User: The target is the bacterial UPF0235 protein B5V00_15990.

Target sequence: MPCLQSTADGVVLAILVQPRASRNQLVGMQGNELKVRLTSPPVEGAANKLCGRFFSKLFGIARGQVELIAGDKSRHKRLLLHGVSESDARRVLSEYLPSDS

Starting minibinder: PTLEESAQDFIDFFDSQGLEGEREDIVKNLKAVAKLKKQGKKAAAIKKAEAHFLHMHEVLMDAWDEAGVSDEERKEALKEMNAIIERIFALLDQ

A model of the two together, with the target as the first chain:
């Protein structure tokens, strides 16, 4: 998957945030990024905090294992999923994407 | 509208969503926010409100997922909840 990049510490997930949604959900791939819809509560840093909560729940890992490594002020974000292999991440994401996997 | 009235609006919103069981937690947290504000600790009050609102947002999403609440219903209810939250932050920032 082009949105995943293995590292020594885990896997980096490239995402594109679509804000102001009615629920948090995976949409699909857009280019090399995983598009995710997020609600937009009027709380400082909500998008970053919701990303952390959403992906930690999705991958079954602790919130502290999801690290925002790029895109603090951008809809284009990169998350390091500590302790997650690229193959496990592909398996998890395949359950939610409409592709042939 | 005062901070107390807006806090009551937040409580009433969660009651309207069938989450009356959360009332005690909401009251406790919003009283702590008001106390920090009275002590002149604006940044701490805002930070505590932020944490509580994100927590309650998650509680609401989980309840809606369990109950199968439609996207349209969520959209309408979120407009109401977010307006209340914005008003509380505006009052805290004064």
């Amino acid at each position: 998957m082009p949105c995943l990049q293995s590292t020594a510490d885990g896997v980096v997930l490239a995402i594109l945030v679509q804000p102001r949604a009615s629920r948090n959900q995976l949409v699909g791939m857009q280019g090399n990024e995983l598009k995710v819809r997020l609600t937009s509560p009027p709380v400082e840093g909500a998008a970053n905090k919701l990303c952390g909560r959403f992906f930690s729940k999705l991958f079954g890992i602790a919130r502290g294992q999801v690290e925002l490594i790029a895109g603090d002020k951008s809809r284009h974000k990169r998350l390091l999923l500590h302790g997650v292999s690229e193959s496990d991440a592909r398996r998890v994401l395949s359950e939610y994407l409409p592709s042939d996997s | 509208p005062t901070l107390e009235e807006s806090a009551q609006d937040f409580i009433d919103f969660f009651d309207s969503q069938g989450l009356e069981g959360e009332r005690e937690d909401i009251v406790k947290n919003l009283k702590a926010v008001a106390k920090l504000k009275k002590q002149g600790k604006k940044a701490a009050a805002i930070k505590k409100a932020e944490a509580h609102f994100l927590h309650m947002h998650e509680v609401l999403m989980d309840a809606w997922d369990e109950a199968g609440v439609s996207d349209e219903e969520r959209k309408e209810a979120l407009k109401e909840m977010n307006a209340i939250i914005e008003r509380i932050f505006a009052l805290l920032d004064q």

All structures and binding effects here are computed, and only experiments could confirm them.

What do the binder replacements D62E and F89L do together?

Expert: D62 forms a salt bridge with target K57, and F89 rests against target V43. The variant ranks far lower than the start, with no reliable pose. A longer acid or a smaller hydrophobic group may fit poorly, but their effects cannot be separated. The start remains the template, the best design so far.

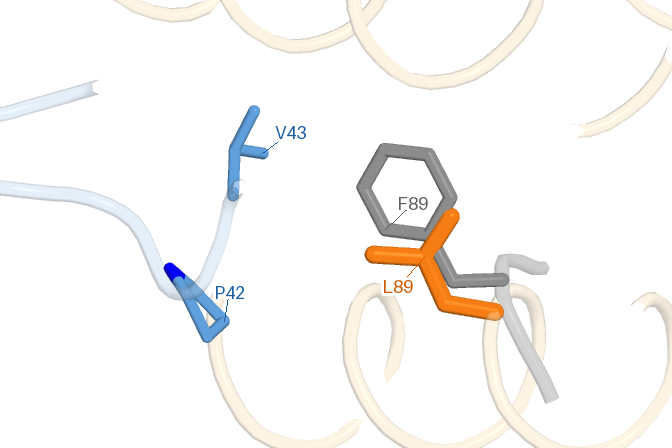
F89L is shown by target P42 and V43, with the old side chain gray, the new one orange and target residues blue. Dashes in these pictures mark polar contacts in a single prediction; a bond that most other predictions lack is treated as absent in the text.

User: What about E86R?

Expert: E86, in the binder's fourth helix, touches target P42. This variant is predicted to bind more tightly and becomes the template. R86 touches the same proline, so the contacts do not explain the gain.

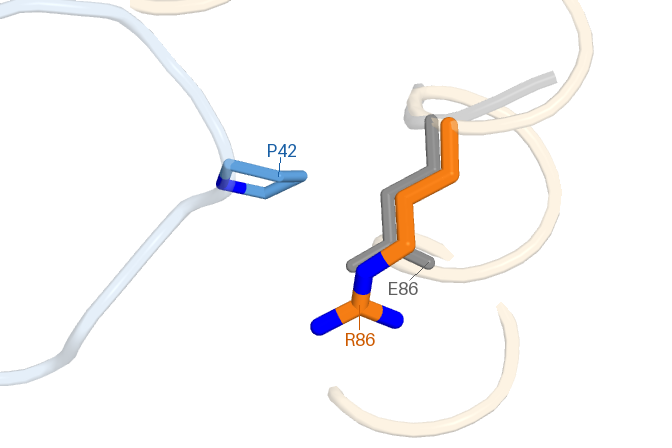
E86R is shown beside target P42.

User: And V69E with R86V?

Expert: V69, in a binder loop, makes a backbone hydrogen bond to target R23, while R86 lies against target P42. The pair ranks far lower and is dropped. No dependable complex emerges; charge may disturb the loop, or valine may be too short to reach P42.

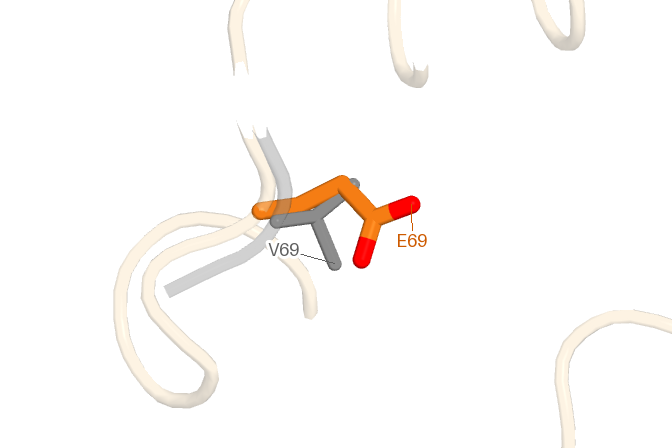
V69E is overlaid on the template's pose, with no target residue close enough to draw.

User: What does K28E do?

Expert: K28, in the binder's second helix, has no consistent target contact. Even so, the variant is predicted to bind much more weakly. Its placement is uncertain, and no direct contact accounts for the loss.

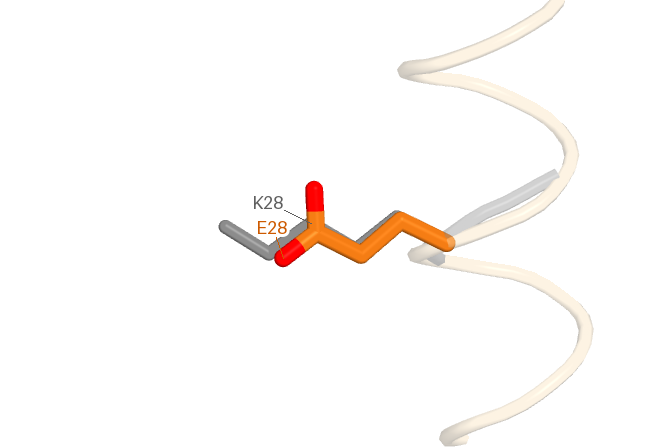
K28E is overlaid on the template's pose, with no target residue near enough to show.

User: How does D71P fare?

Expert: D71, in the binder's fourth helix, hydrogen-bonds to target S22 and forms a salt bridge with target R23. The replacement ranks far lower, without a trustworthy pose. Proline lacks the carboxylate for those interactions and restricts the backbone, either of which could matter.

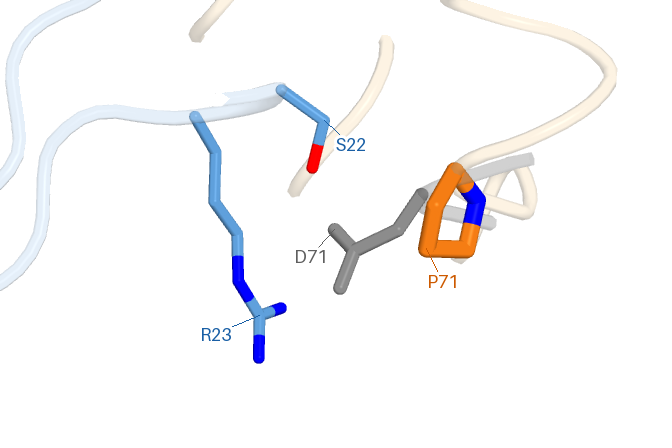
D71P is shown with target S22 and R23.

User: What about G21S plus H55D?

Expert: Neither G21 in the binder's second helix nor H55 in its third steadily touches the target. Predicted binding is tighter, and both replacements enter the template. S21 still has no steady partner, but D55 forms a salt bridge with target R53. Binder E50 also gains one with target K49, while binder E58 loses its packing against R53. Better charge pairing with this basic target helix is a plausible cause, though neither replacement is tested alone.

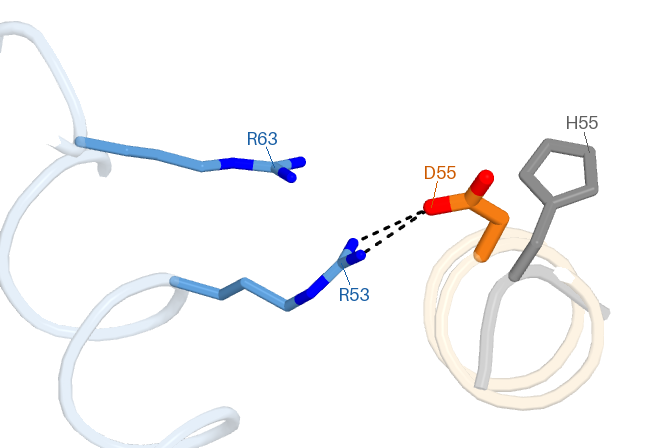
H55D is shown with target R53 and R63.

User: What happens with L54V?

Expert: L54, in the binder's third helix, sits against target V43 and K49. The ranking is essentially unchanged, so the template keeps leucine. V54 meets target V43, A46 and L50, and binder F53, H57 and E58 gain contacts with target V43, S40 and L50, respectively. The salt bridges from binder E50 and D62 to target K49 and K57 disappear, perhaps offsetting the added packing.

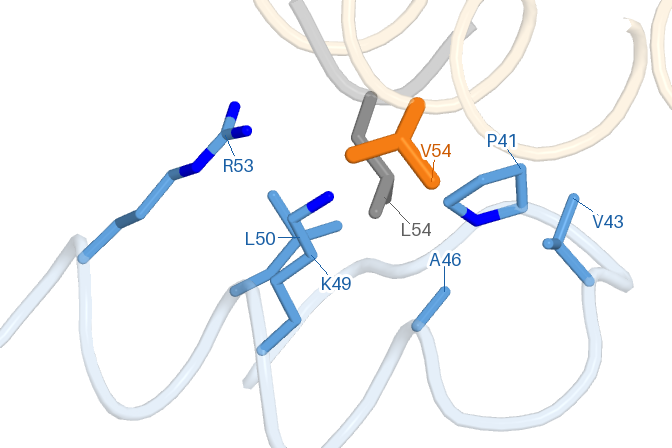
L54V is shown among target P41, V43, A46, K49, L50 and R53.

User: And D55E?

Expert: D55 holds a salt bridge with target R53. With glutamate there, the design ranks lower. E55 only grazes R53, and binder E50 loses its bridge to target K49, although binder L54 gains a backbone hydrogen bond to R53. The charge is the same, so the extra methylene probably puts the carboxylate out of position.

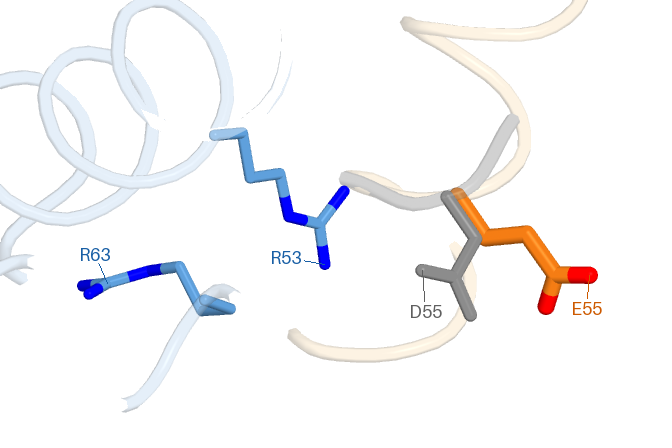
D55E is shown with target R53 and R63.

User: What if L54V comes with M81R?

Expert: L54 touches target V43 and K49, while M81, in the binder's fourth helix, has no regular target partner. This variant ranks higher and becomes the template. V54 again meets target V43, A46 and L50, and R81 reaches target P41. Binder F53 and H57 gain contacts with target V43 and S40, and the H57 hydrogen bond shifts to the backbone of target T39. The salt bridges of binder E50 and D62 are lost again. Since L54V alone is neutral, R81 likely makes the difference, possibly in concert with valine, by laying its long side chain against the proline ring.

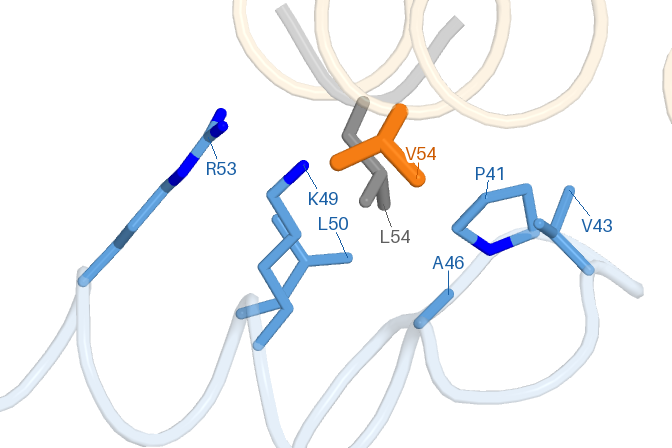
L54V is shown amid target P41, V43, A46, K49, L50 and R53.

User: How about V54L with R86E?

Expert: V54 contacts target V43, A46 and L50; R86 touches target P42 and lies near the similarly charged target R20. The pair is predicted to bind far more weakly. L54 keeps those neighbors and adds target P41, and E86 still touches P42, so the contacts offer little explanation. The earlier gain from E86R suggests that losing arginine contributes.

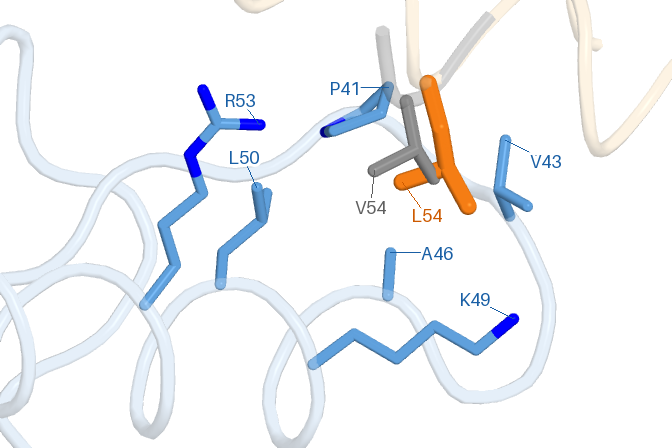
V54L is shown among target P41, V43, A46, K49, L50 and R53.

User: What does R74Q do?

Expert: R74, in the binder's fourth helix, lies against target S22 and R23, despite sharing a positive charge with R23. Glutamine ranks far lower, and the binder cannot be placed with confidence. Arginine's reach and packing may be worth more than relief from repulsion.

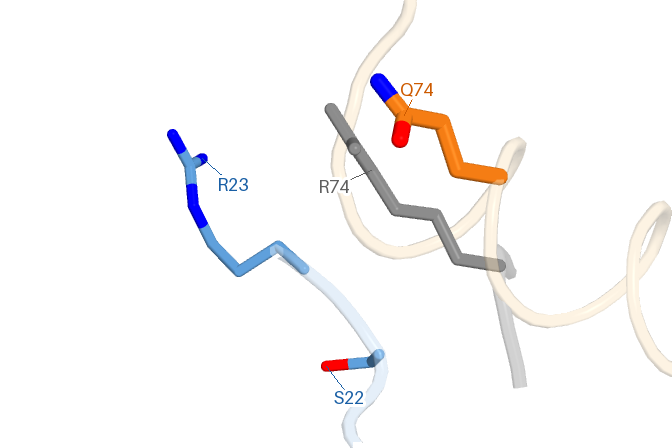
R74Q is shown with target S22 and R23.

User: And D15E?

Expert: D15, in the binder's first helix, makes no lasting target contact. The variant ranks about level with the template, which stays as it is. E15 has no steady partner either, as might be expected for a mild replacement away from the interface.

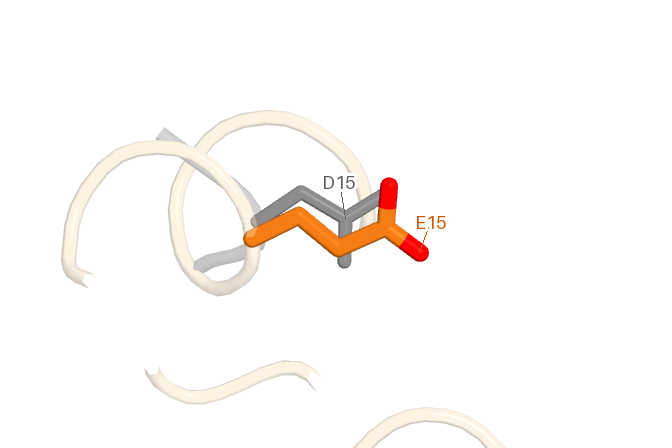
D15E is shown with no target residue close enough to draw.

User: What about H57Y together with S70E?

Expert: H57, in the binder's third helix, hydrogen-bonds to the backbone of target T39 and nestles among target T39, S40, P41 and L50. S70, in the binder loop, just brushes target R23. Predicted binding is much weaker, with no reliable pose. Tyrosine may be too bulky for this niche, but S70E could also contribute.

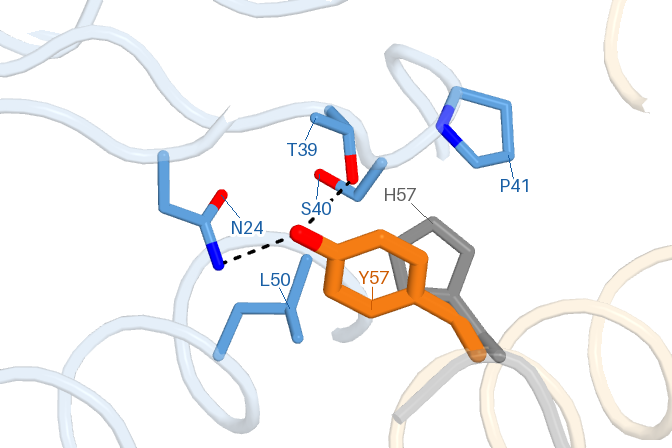
H57Y is shown with target N24, T39, S40, P41 and L50.

User: How does H57L fare?

Expert: H57 has the same hydrogen bond and packing around target T39. This replacement also ranks far lower and leaves the pose unresolved. Leucine's side chain cannot hydrogen-bond, which suggests that the site favors histidine's compact, polar ring.

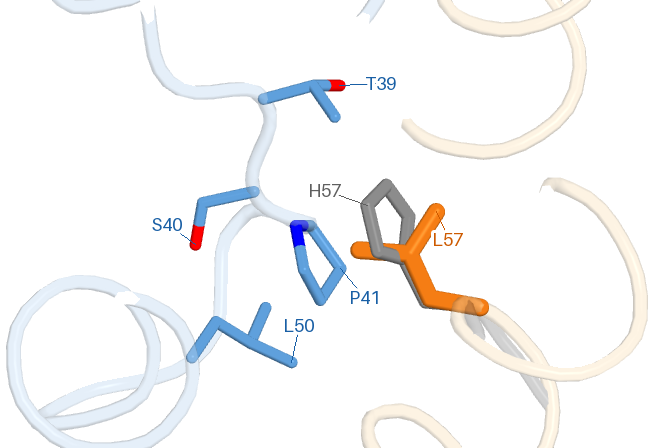
H57L is overlaid on the template's pose beside target T39, S40, P41 and L50.

User: And H57L combined with D71E?

Expert: H57 bonds to target T39, and D71 to target S22 and R23. The variant is predicted to bind far more weakly, with no convincing arrangement on the target. H57L alone causes a large loss, so this says little about D71E.

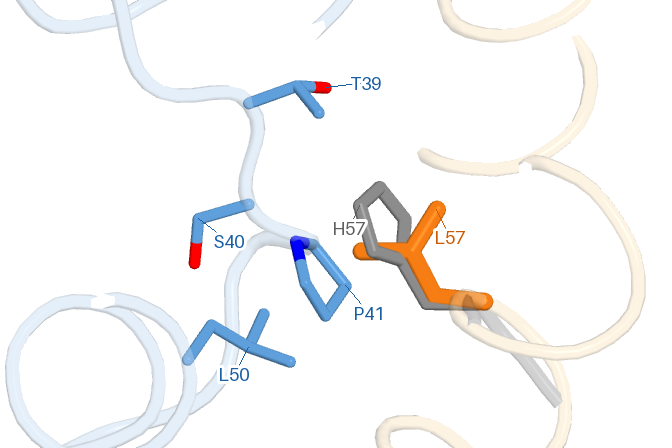
H57L from this pair is overlaid on the template's pose by target T39, S40, P41 and L50.

User: What about M61Q with R81M?

Expert: M61, in the binder's third helix, touches target T39, and R81 touches target P41. The ranking hardly moves, and the template is retained. Q61 keeps the T39 contact and adds a hydrogen bond to the backbone of target S22. M81 has no steady contact, and binder H57 loses its hydrogen bond to T39. The gain may balance the losses, and that histidine bond appears dispensable in this setting.

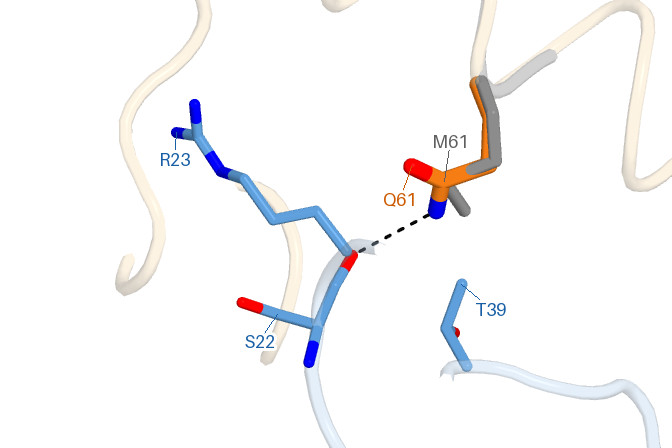
M61Q is shown with target S22, R23 and T39.

User: Which design ranks highest overall, and what does this target want from a binder?

Expert: The best design carries G21S, L54V, H55D, M81R and E86R. It ranks far higher than the start, and its interface is predicted with confidence.

Final sequence: PTLEESAQDFIDFFDSQGLESEREDIVKNLKAVAKLKKQGKKAAAIKKAEAHFVDMHEVLMDAWDEAGVSDEERKEALKERNAIIRRIFALLDQ

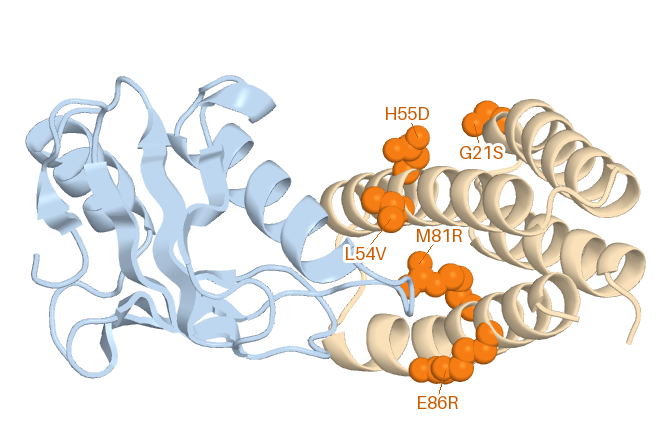
The whole complex shows the target in pale blue and the binder in pale orange, with side chains that differ from the start as orange spheres.

The predictions favor a binder whose third and fourth helices cover the target loop from T39 to V43. Hydrophobic binder residues F53, V54 and F89 surround target V43, while binder N82, I85 and R86 meet target P42. Arginine is preferred to glutamate at 86 and seems useful at 81, beside target P41. Histidine is favored at 57, probably for its shape as well as its polarity.

On one flank, the target's basic helix favors acids: a short aspartate at binder position 55 for target R53, and binder E58 for target R53 and K57. On the other, target S22 and R23 are held by binder D71 and R74, supported by L78 and the backbone of V69.

The predictions argue against leucine at 57, proline at 71, glutamine at 74 and glutamate at 55 or 28, even though 28 has no steady target contact. D62E, F89L, V69E, R86V, H57Y, S70E and D71E appear only in pairs that rank far lower, so their individual effects remain uncertain.